Designing a nanobody against a Phaeodactylibacter DUF1826 protein

How can a binder grip a surface made mostly of loops, where oily side chains lie among charged groups and exposed backbone? It must cover the oily parts while compensating any polar group it takes away from water. This site on the DUF1826 domain-containing protein from Phaeodactylibacter poses that problem to a 126-residue nanobody. All structures and effects on binding here are a computer model's estimates, not measurements.

Target sequence: MLNETVSITGCLQSENRAELQSIHQPEYQAGIWRRALPAALSEASLELLNSSWESFRFSGPVEELPAQLEQAGIHPLLKAEVLSQATWFAELMENQPLWLFFGKVQKDMCRRFHTDINTLRLLCTYYGPGTLWVRPDAIDHQKAAKGTNEEMVKDPDGVFQAGTGEVLLIKGALHEQSQYGAALHRSPAVQQSGESRLLLRIDTGGAFNFS

Starting nanobody: QVQLVESGGGLVQAGDSLRLSCAASGRTSGIILMAWFRQAPGKEREFVAAILFKNSSAYYADSVRGRFTISKDNAKNTVNLRMNSLKSEDTAIYYCAARAIGPKSNVRFGPLLTYWGQGTQVTVSS

Modelled complex:
């Protein structure tokens, strides 16, 4: 009997990050690297969340990132993790400049389902709940621009959520190759007892960086 | 190179409507979207609305959704922003922007080119 992994329309899933290089194939609008977050990273993430540190932002060529990360005031394991993900993502995007955010997020995140006006976005949550996305055949496309989250989704079983530590790739509206178009996604509602999230977000094609 | 020229700004009262236009000229081939941003004094520039050239899909910031409408005139390479129910918080310099894909050869992603207009002032008094 093979695995517990459920096929998700339009989503490239793998336990091997390298296999997500196929994200640019037209049949995918999203990709997810299924992994458990290493315990040492979880511990470093919790330590950071319990500190006064808030966030780190970067834009530019990935080659400039290491020097700026040295000044970010974060645990060496988190620096290595951010650099690893950014380097890999830059390779996926043929070394286009990156827009990177790594930081604590609370209640000011975009909770409405939306699509991005970019080429590709990487999301990874190191503490707290991960990003939600909707498989394309579960979207009510007539309501997607105007509706509530519930109105935009005609099949609630088509809503998926990245686990803590899983790496989600989301195609935006500027990606030239997507059979299903840009992926509809949102931040989770942080309704748990005041819990914060620790989020890595990396964009390319960051036309306007609409954040 | 592309030039963007905004027009239609001015002084209005809260509750009024206003229409901004942005005309693109020069080498406009390759434009894939046009957008409006705004910047109030002492604040960072923020996104307002965008329209994709491929299919005319429109995108809006939450603060303007339902009040503002972006549209495109294909014949003139012109994008309009219809602003209804204006509030004092909408006071800002409004900038037109365009994103274009430059020539590509053996790469999947052509270079992304971004063009900005010089801005037009919108002032909403109470």
């Amino acid at each position: 009997m093979l695995n517990e992994t459920v096929s998700i329309t339009g989503c490239l899933q793998s336990e091997n990050r390298a296999e997500l290089q196929s994200i640019h194939q037209p049949e995918y609008q999203a990709g997810i690297w299924r992994r458990a977050l290493p315990a040492a990273l979880s511990e470093a993430s919790l330590e950071l969340l319990n500190s006064s540190w808030e966030s780190f932002r970067f834009s530019g060529p990935v080659e400039e990132l290491p020097a700026q990360l040295e000044q970010a005031g974060i645990h060496p394991l988190l620096k290595a993790e951010v650099l690893s993900q950014a380097t890999w993502f830059a390779e996926l995007m043929e070394n286009q400049p990156l827009w990177l955010f790594f930081g604590k997020v609370q209640k000011d995140m975009c909770r409405r389902f939306h699509t991005d006006i970019n080429t590709l976005r990487l999301l990874c949550t190191y503490y707290g709940p991960g990003t939600l996305w909707v498989r394309p055949d579960a979207i009510d496309h007539q309501k997607a621009a105007k509706g509530t989250n519930e109105e935009m989704v005609k099949d609630p079983d088509g809503v998926f959520q990245a686990g803590t530590g899983e790496v989600l790739l989301i195609k935006g509206a500027l990606h030239e190759q997507s059979q299903y178009g840009a992926a509809l996604h949102r931040s989770p509602a942080v309704q748990q007892s005041g819990e914060s999230r620790l989020l890595l977000r990396i964009d390319t094609g960051g036309a306007f960086n609409f954040s | 190179q592309v030039q963007l020229v905004e027009s239609g700004g001015g002084l209005v009262q809260a509750g009024d409507s206003l229409r901004l236009s942005c005309a693109a000229s020069g080498r406009t081939s390759g434009i894939i979207l046009m957008a409006w941003f705004r910047q109030a004094p002492g604040k960072e520039r923020e996104f307002v609305a965008a329209i994709l050239f491929k299919n005319s899909s429109a995108y809006y910031a939450d603060s303007v959704r339902g009040r503002f409408t972006i549209s495109k005139d294909n014949a003139k390479n012109t994008v309009n922003l219809r602003m209804n129910s204006l509030k004092s918080e909408d006071t800002a310099i409004y900038y037109c922007a365009a994103r274009a894909i430059g020539p590509k050869s053996n790469v999947r992603f052509g270079p992304l080119l971004t063009y900005w207009g010089q801005g037009t002032q919108v002032t909403v008094s109470s």

Numbering runs sequentially along each chain, without an antibody scheme. CDR1, CDR2 and CDR3 are the nanobody's variable loops. Each trial changes the baseline, meaning the best design so far, and is compared with it.

1. The binder receives lysine in place of Val107, a CDR3 residue that only grazes target Glu94. This change presumably makes it a better binder than the baseline. Lys107 packs against Glu94, and binder Arg99 gains packing on target Gly205. Lysine's reach and positive charge plausibly suit the acidic neighbour, although no salt bridge appears. This design becomes the baseline.

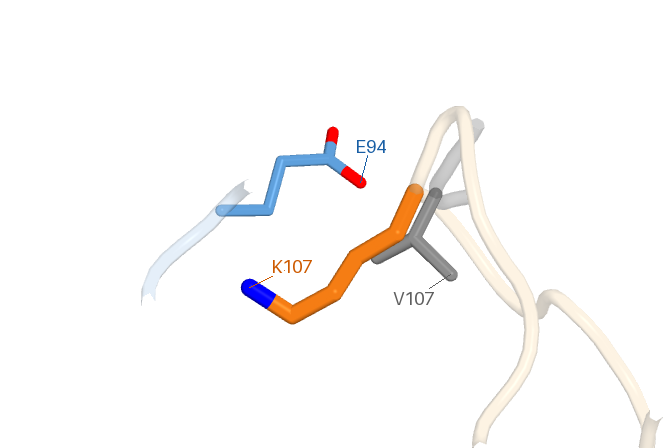
Lysine in place of Val107 beside Glu94, with the old side chain gray, the new one orange and target residues blue. Here and below, any dashes link polar atoms that lie close in one sampled model; the description keeps to bonds found in a majority of the models.

2. Aspartate goes in place of CDR3's Arg99, which hydrogen-bonds to the backbone of target Gly205 and Gly206 and rests against Gly205. Carrying it, the binder is predicted to interact far more weakly than the baseline. No reliable bound arrangement emerges. Arginine can donate hydrogen bonds to backbone carbonyls, which a short, negative aspartate probably cannot replace.

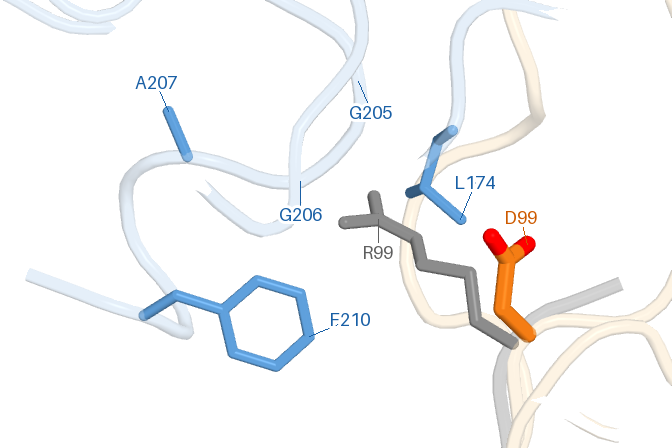
Aspartate in place of Arg99, with target Leu174, Gly205, Gly206 and Phe210.

3. This trial puts phenylalanine in place of Ala97, a CDR3 residue with no consistent target contact in this baseline. The change probably impairs binding. The ring only brushes target Ala207, and binder Arg99 stops packing on Gly205. The added bulk seems to disturb a neighbour while gaining little.

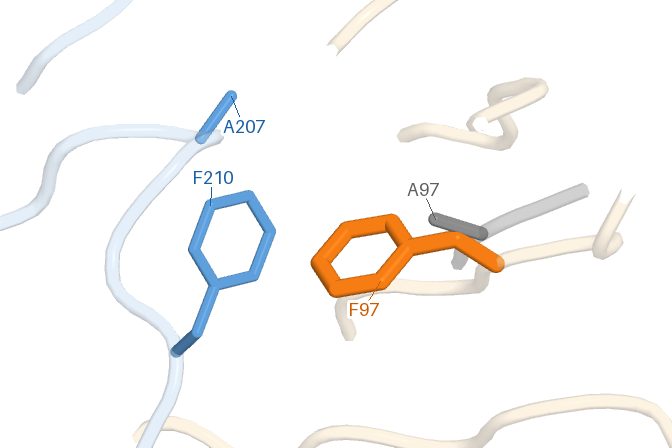
Phenylalanine in place of Ala97, with target Ala207 and Phe210.

4. Leucine goes in place of CDR3's Phe109, which packs against target His24, Met93, Glu94 and Thr119 and makes a backbone hydrogen bond to Glu94. There is reason to expect much weaker binding. The model cannot place the binder with confidence, suggesting that oiliness alone does not substitute for the broad, flat ring.

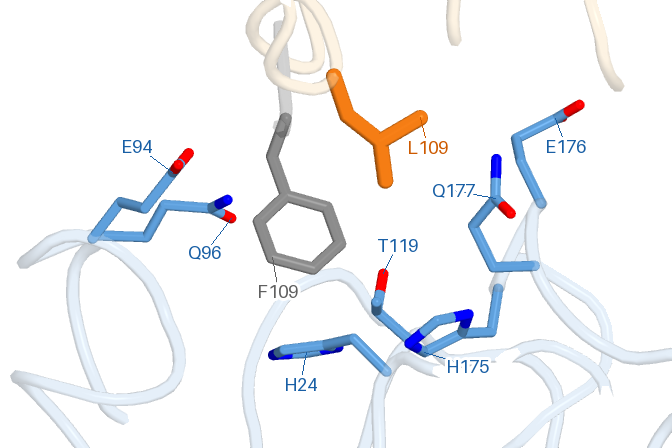
Leucine in place of Phe109, with target His24, Glu94, Thr119 and His175.

5. The binder takes histidine in place of both Arg99, which bonds to the target's glycine backbone, and Phe109, which lies against His24 and Met93. Bearing these changes, it is expected to bind far less strongly. No dependable complex forms. Histidine is shorter than arginine and more polar than phenylalanine, but the effects cannot be separated here.

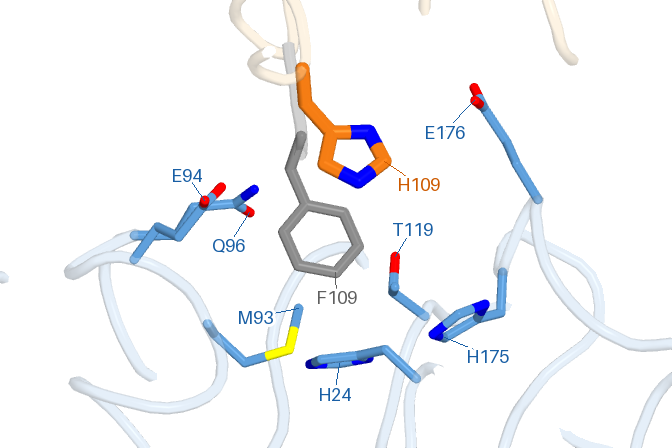
Histidine in place of Phe109, overlaid on the earlier pose, with target His24, Met93 and Glu94.

6. Tyrosine goes in place of Leu52 in CDR2, and histidine in place of Leu112 in CDR3. The first leucine skims target Ile117, Ala173 and Leu174, the second Gln96 and Gly205. The pair presumably makes the binder far inferior to the baseline. Yet Tyr52 packs on Ile117, His112 hydrogen-bonds to Thr119, and binder Arg99 and Phe109 gain contacts with target Thr204 and His175, respectively. These contacts do not explain the result.

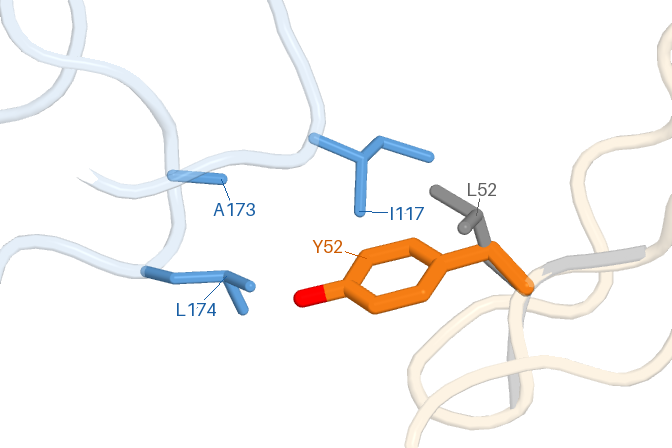
Tyrosine in place of Leu52, the old binder overlaid on the new pose, with target Ile117, Ala173 and Leu174.

7. Tryptophan goes in place of CDR2's Tyr59, which packs on target Ile117, and glutamate in place of CDR3's Ile101, which grazes target Glu176. Carrying both, the binder forms a stronger predicted interaction than the baseline. Trp59 packs on Ile117 and Ala173 and hydrogen-bonds to Thr115, including its backbone, while Glu101 sits near the like charge of Glu176. The larger ring, with its NH donor, may outweigh that repulsion, but neither change is tested alone. Both join Lys107 in the new baseline.

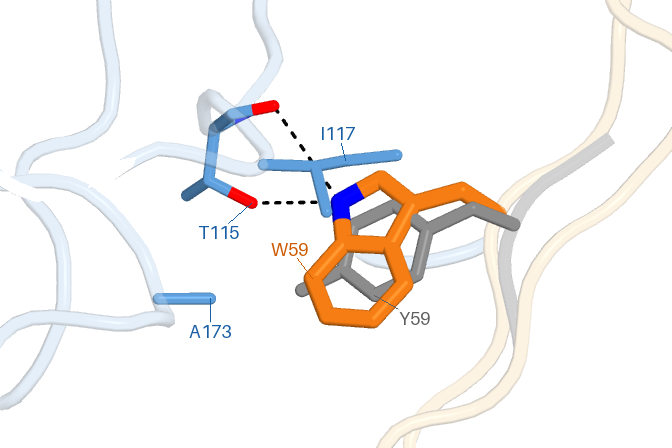
Tryptophan in place of Tyr59, with target Thr115, Ile117 and Ala173.

8. This trial combines aspartate in place of Arg99 with leucine in place of Phe109. In this baseline, the arginine bonds to target Gly205's backbone and packs on Phe208, while the phenylalanine also reaches His175. The changes probably impair binding severely. Asp99 has no lasting contact, and Leu109 merely brushes Gln96. The binder shifts, gaining packing on Phe208 but losing Lys107's contact with Glu94, as though it has lost its anchors.

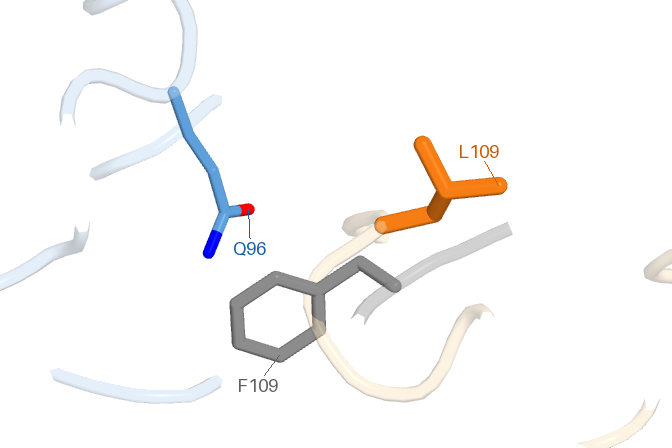
Leucine in place of Phe109, the old binder overlaid on the new pose, with target Gln96.

9. Valine goes in place of CDR1's Ile32, which packs on target Leu174, and histidine in place of Phe109, which spans His24 to His175. There is reason to expect that the pair weakens binding greatly. Val32 hardly reaches Leu174. His109 keeps only the His24 packing, its backbone now bonding to Gln96, and binder Arg99 loses its bond to Gly205. Both smaller side chains may contribute.

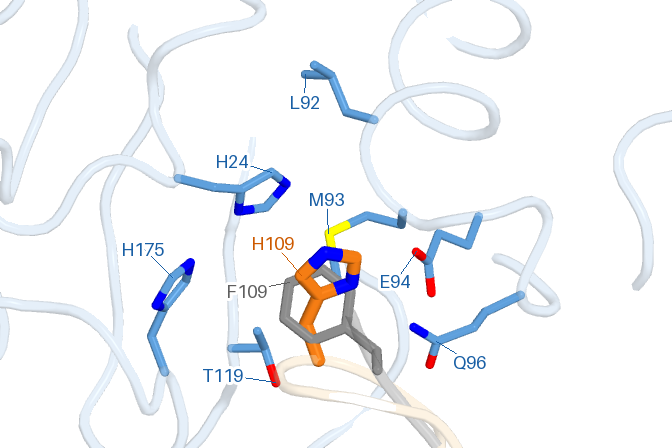
Histidine in place of Phe109, with target His24, Met93, Glu94 and Gln96.

10. Aspartate in place of Arg99 is tried alone on this baseline, where the arginine touches target Gly205 and Phe208. Bearing it, the binder is predicted to hold the target much less tightly. Asp99 finds no stable partner and the binder shifts. Its Arg108 gains a salt bridge to Glu94 but loses the backbone bond there, and Ile32 leaves Leu174. Arg99 apparently helps position the whole interface.

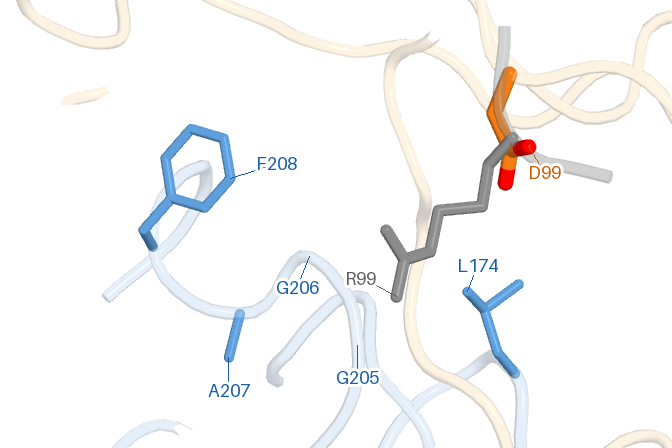
Aspartate in place of Arg99, with target Gly205, Gly206 and Phe208.

11. In CDR3, tyrosine goes in place of Gly110, whose backbone hydrogen-bonds to target Gln96, and asparagine in place of Leu112, which now lacks a regular contact. These changes presumably leave the binder inferior to the baseline. Tyr110 just skims Gln96, Asn112 stays unengaged, and binder Ile32 loses its packing on Leu174. Glycine may permit a backbone shape that tyrosine resists, though asparagine could also be responsible.

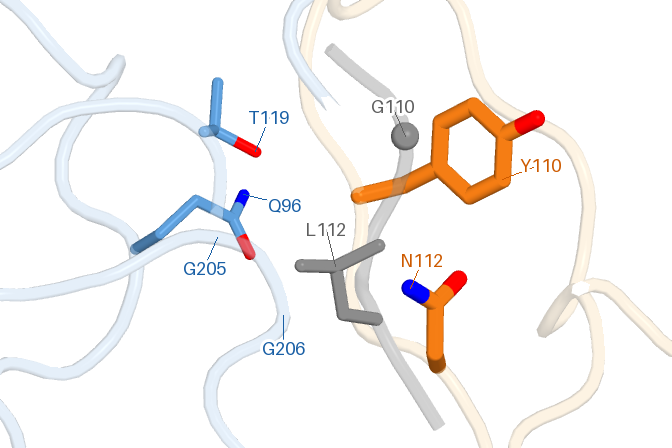
Tyrosine in place of Gly110 and asparagine in place of Leu112, with target Gln96, Thr119 and Gly205.

12. Leucine in place of Phe109 returns alone, replacing the ring that touches target His24, Met93, Glu94, Thr119 and His175. The modelled interaction is weaker than the baseline's, though the drop is milder than in trial 4. Leu109 keeps the backbone bond and most of the packing but misses Thr119 and His175, so it seems to fill the space incompletely.

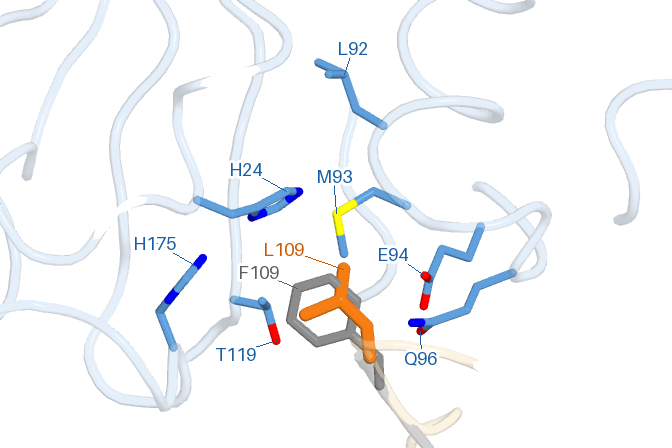
Leucine in place of Phe109, with target His24, Met93, Thr119 and His175.

13. Lysine goes in place of Phe109, which both packs on and bonds to target Glu94. This probably harms binding greatly. Lys109 only grazes Glu94 and Glu176, and binder Lys107 and Arg108 lose their holds on Glu94. Nearby opposite charges apparently cannot compensate for the ring's fit.

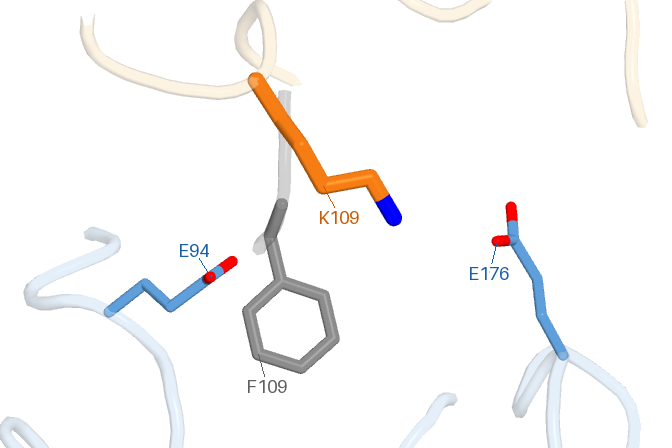
Lysine in place of Phe109, the old binder overlaid on the new pose, with target Glu94 and Glu176.

14. Aspartate goes in place of Phe109, again replacing the ring beside target Met93 and Glu94. There is reason to expect weaker binding. Asp109 merely brushes Pro97, and the binder shifts, losing Arg99's bond to Gly205. A small acid likely suits neither oily packing nor a neighbouring glutamate, but the contacts leave unexplained why it costs less than lysine.

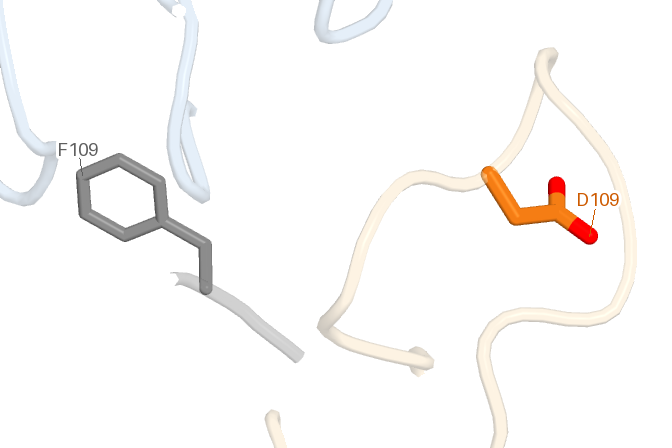
Aspartate in place of Phe109, the old binder overlaid on the new pose, with no target residue close enough to draw.

15. Tyrosine goes in place of Arg99, which bonds to target Gly205's backbone and lies against Phe208. Bearing it, the binder is expected to bind less strongly. Tyr99 keeps the packing but not the hydrogen bond, and binder Ile32 slips off Leu174. The retained packing may be why tyrosine costs less than aspartate.

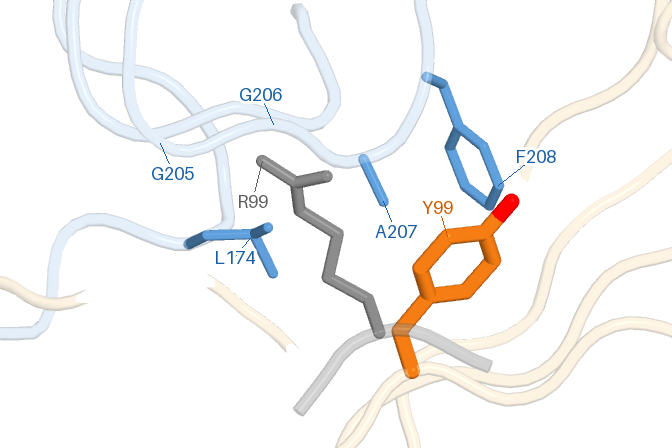
Tyrosine in place of Arg99, with target Leu174, Gly205 and Phe208.

16. Valine goes in place of CDR1's Ala35, which packs on target Phe208, and tryptophan in place of Leu52, which skims Ala173 and Leu174. Together they presumably make the binder far poorer than the baseline. No trustworthy pose results. Crowding is plausible, since both side chains grow, but neither can be singled out.

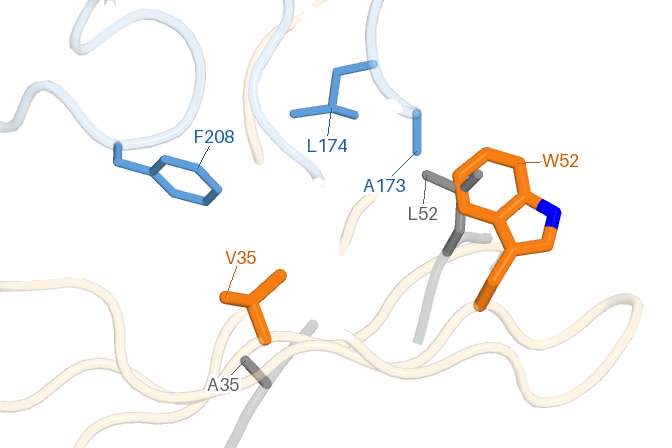
Valine in place of Ala35 and tryptophan in place of Leu52, with target Ala173, Leu174 and Phe208.

The best design comes from trial 7 and carries Trp59, Glu101 and Lys107. It is predicted to bind far better than the starting nanobody, with moderate confidence in the modelled interface.

Final nanobody: QVQLVESGGGLVQAGDSLRLSCAASGRTSGIILMAWFRQAPGKEREFVAAILFKNSSAWYADSVRGRFTISKDNAKNTVNLRMNSLKSEDTAIYYCAARAEGPKSNKRFGPLLTYWGQGTQVTVSS

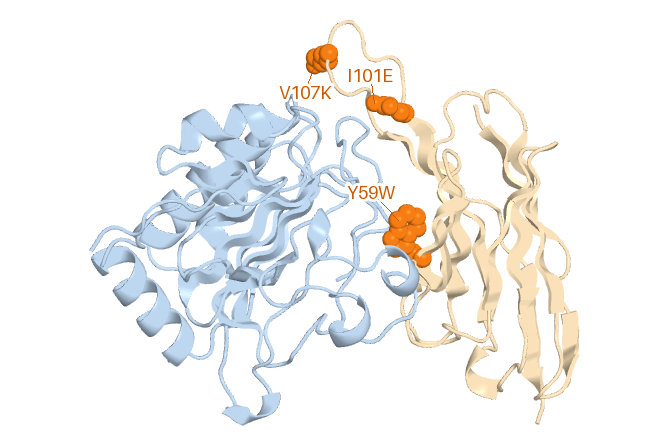
The final complex, with the target pale blue, the binder pale orange and the changed side chains as orange spheres.

The predictions favor a binder with phenylalanine at 109, against target His24, Met93, Glu94, Thr119 and His175, and arginine at 99, combining backbone hydrogen bonding with packing on Phe208. They also favor lysine at 107 beside Glu94 and, with its individual share uncertain, tryptophan at 59 over Thr115 and Ile117. Binder Ile32 and Leu33 cover target Leu174, while framework Phe37 and Phe47 meet the patch formed by Phe208 and Phe210.

The predictions argue against smaller or charged residues at 109, aspartate or tyrosine at 99, and a bulky ring at 97. Enlarging binder positions 35, 52 or 110, or making 112 polar, looks risky, although the evidence comes only from paired changes. Like charges remain between binder Glu101 and target Glu176, and between binder Arg65 and target Arg112, and nothing here shows that they help.